Engineer: The target is a VRR-NUC domain-containing protein from Bacteroidales: MAELESKIQARIIKRLEAQGYYVVKLILTNKNGIPDLLILKNGKAFFVEVKRPGEKPRPLQEYRMNELRELGFICEVWKE

The starting binder is an antibody Fv: VH: EVQLVESGGGLVQPGGSLRLSCAASGYNLKTFAIHWVRQAPGKGLEWIGGINPVTGEAIFSPKFKGRFTISADTSKNTAYLQMNSLRAEDTAVYYCARQSSTSSLAYWGQGTLVTVSS VL: DIQMTQSPSSLSASVGDRVTITCRASSSDIMTVIHWYQQKPGKAPKLLIYSADDLASGVPSRFSGSRSGTDFTLTISSLQPEDFATYYCQQHDYEFRLSTFGQGTKVEIK

This is the structural model for those sequences.
């Protein structure tokens, strides 16, 4: 039974916010393939790409994450 | 294709210093953190610290603060572990490892032996 | 400092046995993640399971990971002769970028 990525994402956002993180869902940006979530706390920013179990980032998503990493930002892939 | 090769190990006197290198190939050092992990003979793995190669920010296990520093030279695709004021208990195989997009240490070098002995 | 408790420190088992190794993390925080490694004598550690339950590339399906609260389990469903090794869990915190390894579990084949 495959769970929708959007439901996994909503659950992650809820848990993060409950622990005091400020979470921005990146829906429409000028950078196609940018990670789903921007997570902020204590002057730090993290990018998180949410995937269903067994799935991997698409090539464009990996390219964007590498761009952000080369700027010094943490980019992680979470599955819940 | 991703390879990490540690070098610079050897015999050193107590109180001495040594700099280890971690030469990365098959990827751009800027894209993933490098970690240093050591293992004393017959003992378990011990995390020393990791570095963001772009910002230069290094994070250390509390045990290692003050004696060890980690640096990176992205133009040489190489990370370094500087060890000062070495003690007999620092005798170990030292590994570098590359972090993955899930924070796991997916790629490891072969290790380099450091022996601190009188 | 992050504390991890790994048990048992060693075990002996026969080929075909089900083997279970447990790690207790210091936190159930969303920023805390657990990974498992296998190390054979004279070799560098090898990533086995990442993010509690995902198999690394090339790892046989007899290996699995699971989580219950702060307790994480590595299971080998049917032990093989090549599974003689020491197994380590690693706790990593995404916010502070701190890691620690468990003390290891040596698996010996009877």
């Amino acid at each position: 039974m495959a769970e929708l990525e959007s439901k996994i994402q909503a659950r992650i956002i809820k848990r993060l916010e409950a622990q005091g993180y400020y979470v921005v869902k990146l829906i429409l940006t000028n950078k196609n393939g940018i990670p789903d979530l921007l997570i902020l706390k204590n002057g730090k920013a993290f990018f998180v790409e949410v995937k269903r179990p067994g799935e991997k980032p698409r090539p464009l998503q990996e390219y964007r994450m590498n761009e952000l990493r080369e700027l010094g930002f943490i980019c992680e892939v979470w599955k819940e | 294709e991703v390879q990490l090769v540690e070098s610079g190990g050897g015999l050193v006197q107590p109180g001495g210093s040594l700099r280890l290198s971690c030469a990365a190939s098959g990827y751009n050092l800027k894209t993933f953190a490098i970690h240093w992990v050591r293992q004393a003979p017959g003992k378990g793995l011990e995390w020393i610290g990791g570095i963001n190669p772009v910002t230069g920010e290094a994070i250390f296990s509390p045990k290692f603060k003050g004696r060890f520093t980690i640096s990176a030279d992205t133009s040489k695709n190489t990370a370094y572990l500087q060890m000062n004021s070495l003690r007999a208990e620092d005798t170990a195989v030292y590994y570098c490892a590359r972090q993955s997009s899930t924070s796991s240490l997916a790629y490891w070098g072969q290790g380099t032996l450091v022996t601190v002995s009188s | 400092d992050i504390q991890m408790t790994q048990s048992p420190s060693s075990l002996s088992a026969s080929v075909g046995d089900r083997v279970t190794i447990t790690c207790r993390a210091s936190s159930s925080d969303i920023m805390t993640v657990i990974h498992w490694y296998q190390q054979k004598p004279g070799k560098a550690p090898k990533l086995l399971i990442y993010s509690a339950d995902d198999l690394a590339s090339g790892v046989p399906s007899r290996f699995s990971g699971s989580r219950s609260g702060t307790d994480f389990t590595l299971t080998i469903s049917s032990l093989q002769p090549e599974d003689f090794a020491t197994y380590y869990c690693q706790q990593h915190d995404y916010e502070f970028r701190l890691s620690t390894f468990g003390q290891g579990t040596k698996v010996e084949i009877k």

Where do they meet?

Analyst: Structures and outcomes here are all computed, not measured. Numbering is sequential along each chain, and residues without VH or VL belong to the target. VH covers helical N66, R69 and E70, loop residue G72, and the strand at E76 and V77. VL lies against R15, L16, Y21, F46 and W78, and reaches K79.

Engineer: Will VH T102S with VL D54Q let the binder engage the target more strongly?

Analyst: No, far less strongly, by prediction. In CDR-L2, VL Q54 rests against P53 and K79 but lacks the charge for aspartate's salt bridge to K79. In CDR-H3, VH S102 loses a backbone hydrogen bond to E76. Either loss could matter, and the starting design remains the current lead.

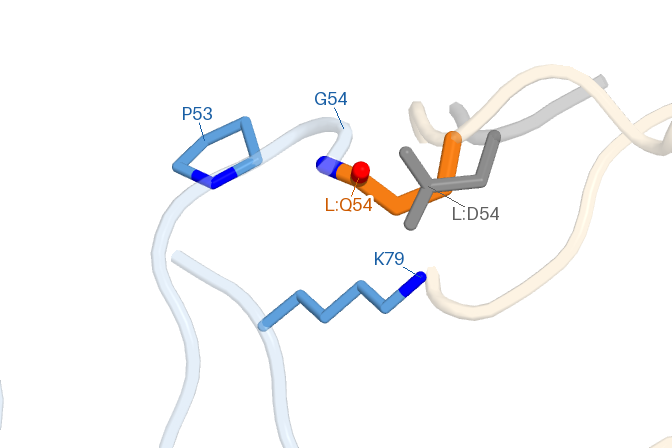
VL D54Q, with the old side chain gray, the new one orange, and target P53, G54 and K79 blue. Dashes in these pictures mark polar contacts in a single prediction; the text follows the consensus of the predictions, so the two can differ.

Engineer: Does VH S101D with VL R97Q improve or worsen binding?

Analyst: It improves predicted binding and becomes the current lead. VH D101 keeps serine's backbone hydrogen bond with V77 and adds packing there. In CDR-L3, VL Q97 touches I74 as arginine did. Both edits make the binder more negative, which may suit the site's basic residues, but neither is tested alone.

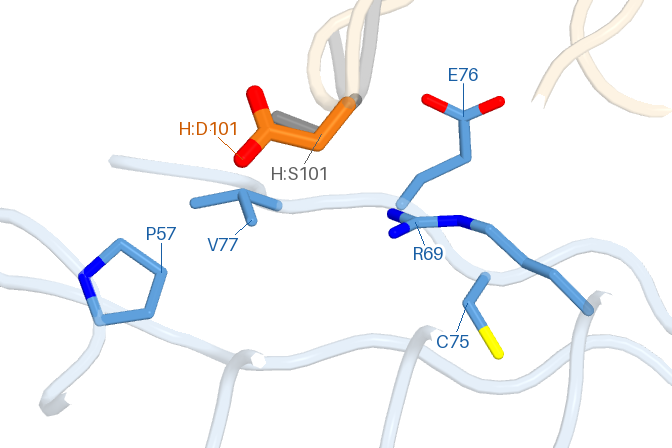
VH S101D with target R69, E76 and V77.

Engineer: Is the variant with VH F32L and VL I30L predicted to strengthen or weaken binding?

Analyst: Predicted to weaken it greatly. VH L32 still meets R69, but its CDR-H1 neighbours lose contacts with N66 and E70. In CDR-L1, VL L30 keeps I12, R15, L16 and W78 while losing Q19. Both positions stay hydrophobic, so shape probably matters.

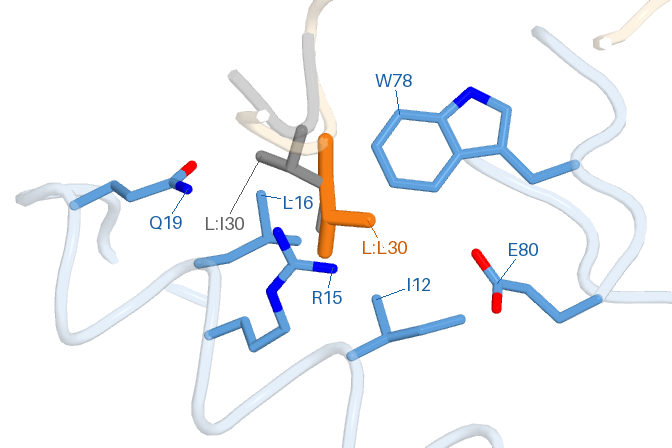
VL I30L with target I12, R15, L16, Q19 and W78.

Engineer: With VH D101Y and VL E95L, does the binder become less sticky?

Analyst: Yes, less sticky in the prediction. VH Y101 reaches E62, M65, N66 and R69, while VL L95 trades a hydrogen bond to Y21 for contact with F46. VH N28 also loses its bond to E70. The extra packing may not repay the lost bonds and charges.

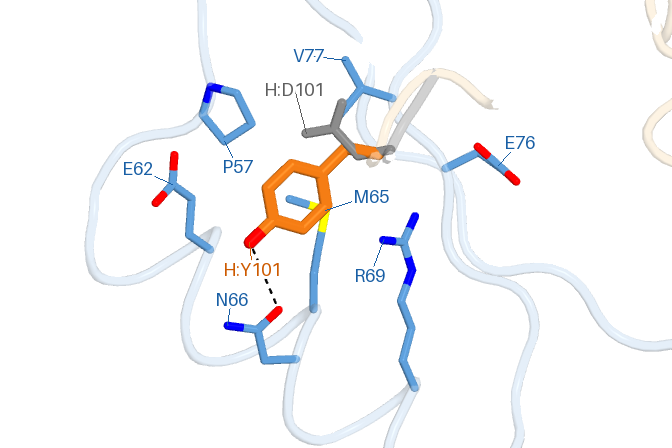
VH D101Y with target E62, M65, N66, R69 and V77.

Engineer: Will VH N52S with VL D54N make the binder hold more strongly?

Analyst: No, it is expected to hold less strongly. In CDR-H2, VH N52 hydrogen-bonds to the G72 backbone, which the shorter serine apparently cannot reach. VL D54 only grazes K79 in the current lead, and asparagine does likewise, though without the attracting charge.

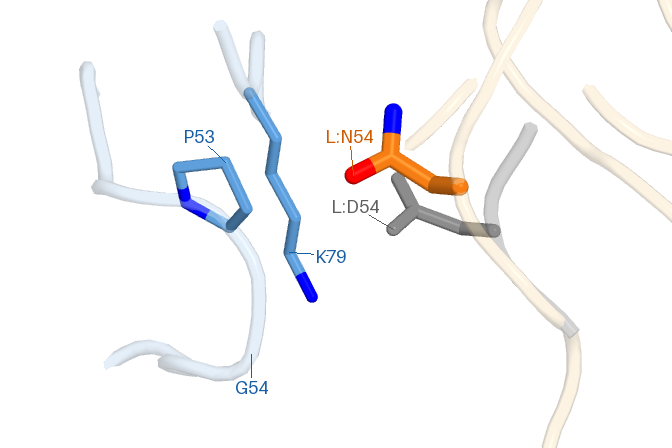
VL D54N with target P53, G54 and K79.

Engineer: Can you tell me whether VH F32D with VH T102I improves or worsens binding?

Analyst: It sharply worsens modelled binding. The VH F32 ring lies against R69, whereas aspartate scarcely reaches it despite the complementary charge. Neighbouring contacts with N66 and E70 also disappear. VH I102 gains packing on V77, but the loosened CDR-H1 seems to outweigh that.

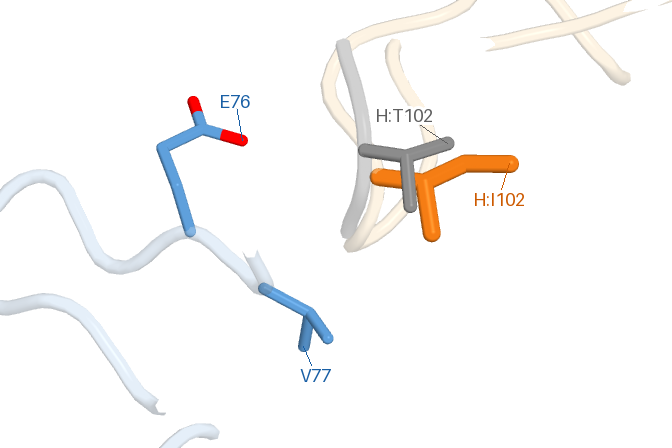
VH T102I with target E76 and V77.

Engineer: Should VH N28T with VH F32Y strengthen or weaken binding?

Analyst: It is predicted to weaken it. VH Y32 keeps the ring against R69 and adds a hydrogen bond to it, and VH D101 gains a salt bridge there. However, VH T28 loses asparagine's hydrogen bond to E70, which is the likelier cost.

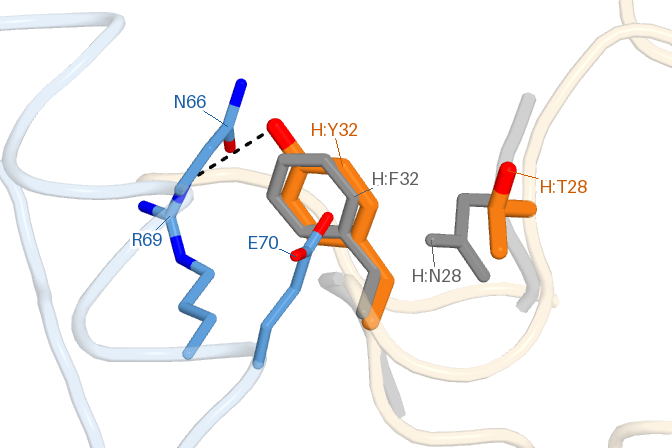
VH F32Y and VH N28T with target N66, R69 and E70.

Engineer: Does VH D101S with VL I30K leave the binder less sticky?

Analyst: Yes, less sticky as modelled. VL K30 leaves the patch around I12, L16 and W78, plausibly because a positive charge suits neither that greasy surface nor nearby R15. VH S101 keeps the backbone bond with V77 but gives up the packing.

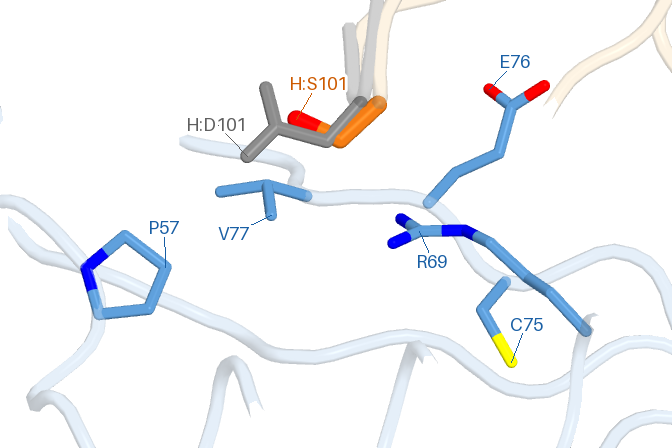
VH D101S with target R69, E76 and V77.

Engineer: Will VH F32Y with VH D101T give stronger engagement?

Analyst: No, weaker engagement is predicted. VH Y32 simply rests on R69, as phenylalanine does. VH T101 retains the backbone bond with V77 but shifts its packing to R69. Removing a negative charge near that arginine may be the cost.

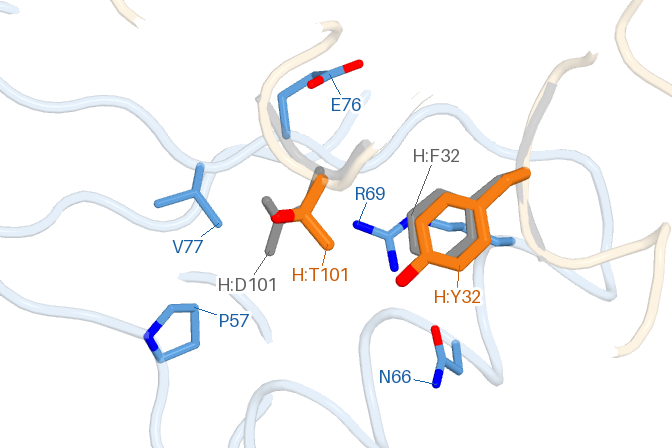
VH D101T and VH F32Y with target N66, R69 and V77.

Engineer: Does VL D53E with VL Y94R improve or worsen binding?

Analyst: It improves computed binding, and both edits enter the current lead. Neither acid at VL 53 has a steady contact here. VL R94 stays against W78 but drops tyrosine's contact with E76, and VH Q99 and VH S103 lose hydrogen bonds to E76. The contacts don't explain the gain.

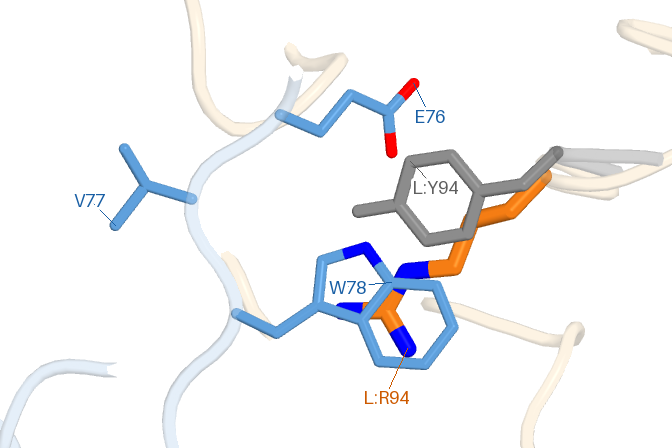
VL Y94R with target E76, V77 and W78.

Engineer: Is VH F32T with VL I30M expected to strengthen or weaken binding?

Analyst: Expected to weaken it. The small VH T32 loses the ring's contact with R69, although VH D101 gains a salt bridge there. VL M30 covers the same hydrophobic patch as isoleucine but loses a backbone hydrogen bond to Q19. Either edit could be responsible.

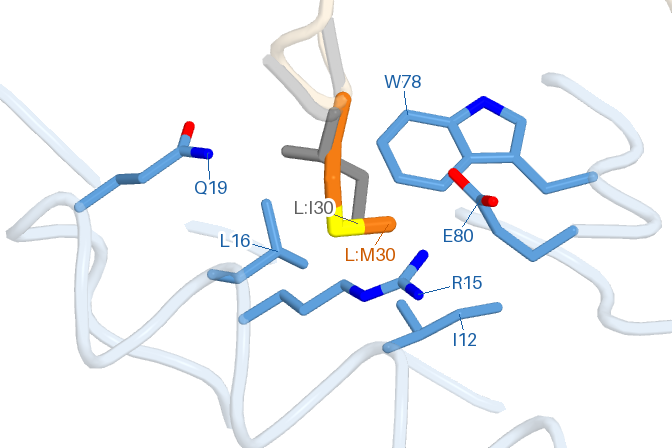
VL I30M with target I12, R15, L16, Q19 and W78.

Engineer: With VH F32Y and VL E53D, does the binder become less sticky?

Analyst: No, it is predicted to become stickier, making this variant the current lead. VH Y32 keeps its ring on R69 and adds hydrogen bonds to E62 and R69. The restored VL D53 forms a salt bridge with K79 that glutamate did not. Elsewhere, VH D101 pairs with R69 despite the like charge of nearby E62, and VL R94 bonds to the E80 backbone. Since the earlier VH Y32 variants fared worse, any benefit from tyrosine seems to depend on the surrounding residues.

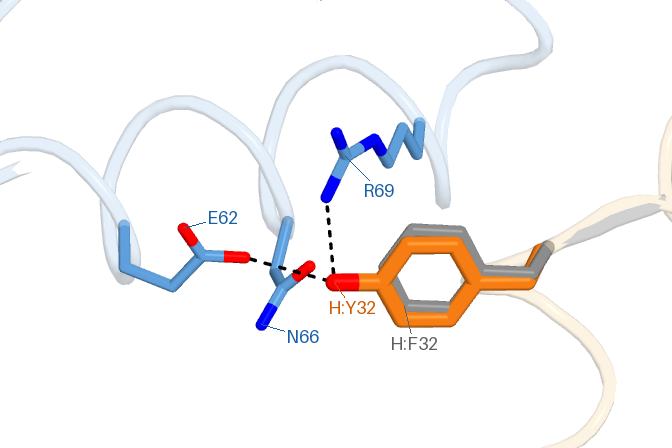
VH F32Y with target E62, N66 and R69.

Engineer: Will VL D93N with VL R94L let the binder engage more strongly?

Analyst: No, much less strongly in the prediction. VL L94 touches E76 and W78, but its side chain cannot replace arginine's hydrogen bond to the E80 backbone. VH Y32 also loses its bond to E62. VL 93 has no steady target contact either way, though it might influence loop shape.

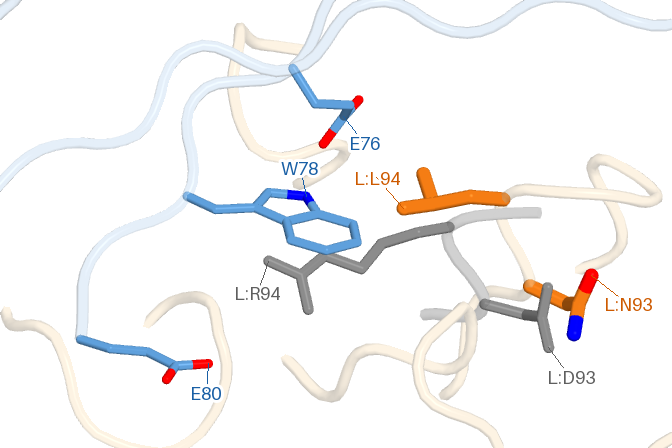
VL R94L and VL D93N with target E76, W78 and E80.

Engineer: Can you tell me whether VH Y32P with VL D54Y improves or worsens binding to the target?

Analyst: It greatly worsens computed binding. VH P32 still touches R69 but loses both of tyrosine's hydrogen bonds, and proline may strain the loop. VL Y54 stays against P53 and K79, exchanging the K79 salt bridge and G54 backbone bond for a bond to the K79 backbone. The polar losses probably matter.

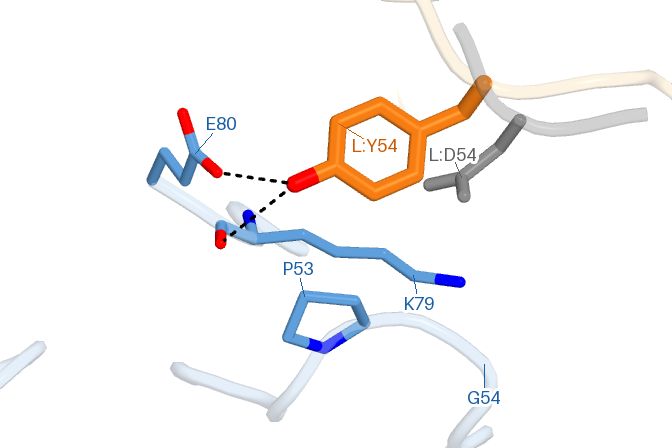
VL D54Y with target P53, G54 and K79.

Engineer: Is VL D54G with VL R94Y predicted to strengthen or weaken binding?

Analyst: Predicted to weaken it severely. With no side chain, VL G54 gives up the hold on target P53 and G54 and only brushes K79. VL Y94 regains E76 but loses the E80 backbone bond. VH Q99 and VH S103 recover their bonds to E76, apparently too little compensation.

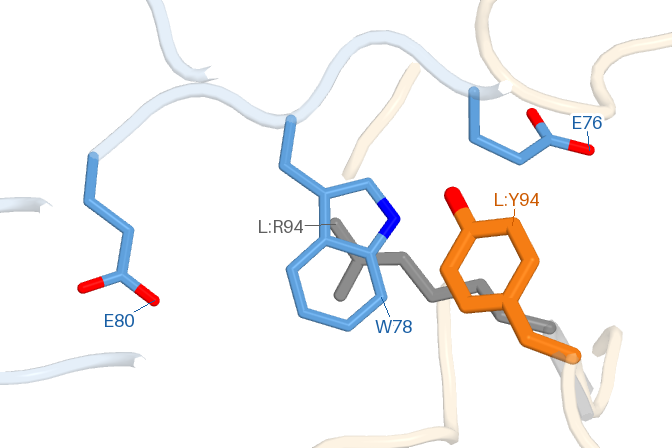
VL R94Y with target E76, W78 and E80.

Engineer: With VH V54E and VL I30Y, is the binder less sticky?

Analyst: Yes, far less sticky by prediction. VH E54 keeps valine's contacts with E70 and G72 but puts an acid beside an acid. VL Y30 retains the hydrophobic patch and adds bonds to Q19 and E80, while CDR-H1 loses contacts with E62, N66 and E70. Repulsion or added bulk could be shifting the fit.

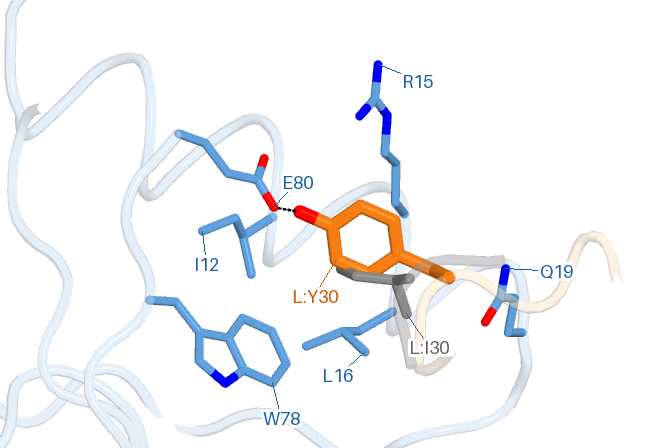
VL I30Y with target I12, L16, Q19, W78 and E80.

Engineer: Which design comes out best overall?

Analyst: The one carrying VH F32Y, VH S101D, VL Y94R and VL R97Q. It is predicted to bind far better than the start, with a confidently modelled interface: VH: EVQLVESGGGLVQPGGSLRLSCAASGYNLKTYAIHWVRQAPGKGLEWIGGINPVTGEAIFSPKFKGRFTISADTSKNTAYLQMNSLRAEDTAVYYCARQSDTSSLAYWGQGTLVTVSS VL: DIQMTQSPSSLSASVGDRVTITCRASSSDIMTVIHWYQQKPGKAPKLLIYSADDLASGVPSRFSGSRSGTDFTLTISSLQPEDFATYYCQQHDREFQLSTFGQGTKVEIK

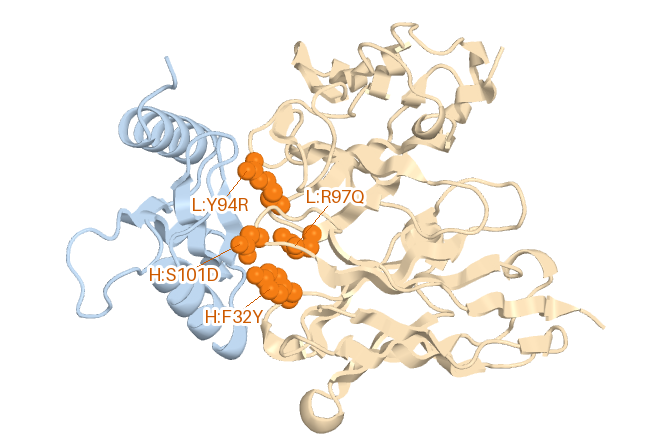
The final complex, with the target pale blue, the binder pale orange, and side chains that differ from the start as orange spheres.

Engineer: What does this target want from a binder?

Analyst: The edits come in pairs, so individual preferences are inferred. Around R69, the predictions favor an aromatic ring at VH 32, with tyrosine in the best design, and aspartate at VH 101, whose backbone also pairs with V77. They favor keeping VH N28 and VH N52 for hydrogen bonds to E70 and G72.

For the hydrophobic surface around L16, F46 and W78, they favor VL I30, alongside the unchanged VL M31. Aspartates at VL 53 and VL 54 suit K79, and arginine at VL 94 can lie on W78 while bonding to the E80 backbone.

They argue against removing the ring at VH 32, neutralizing VH D101 or VL D54, changing the shape or charge of VL I30, and placing an acid at VH 54 beside E70.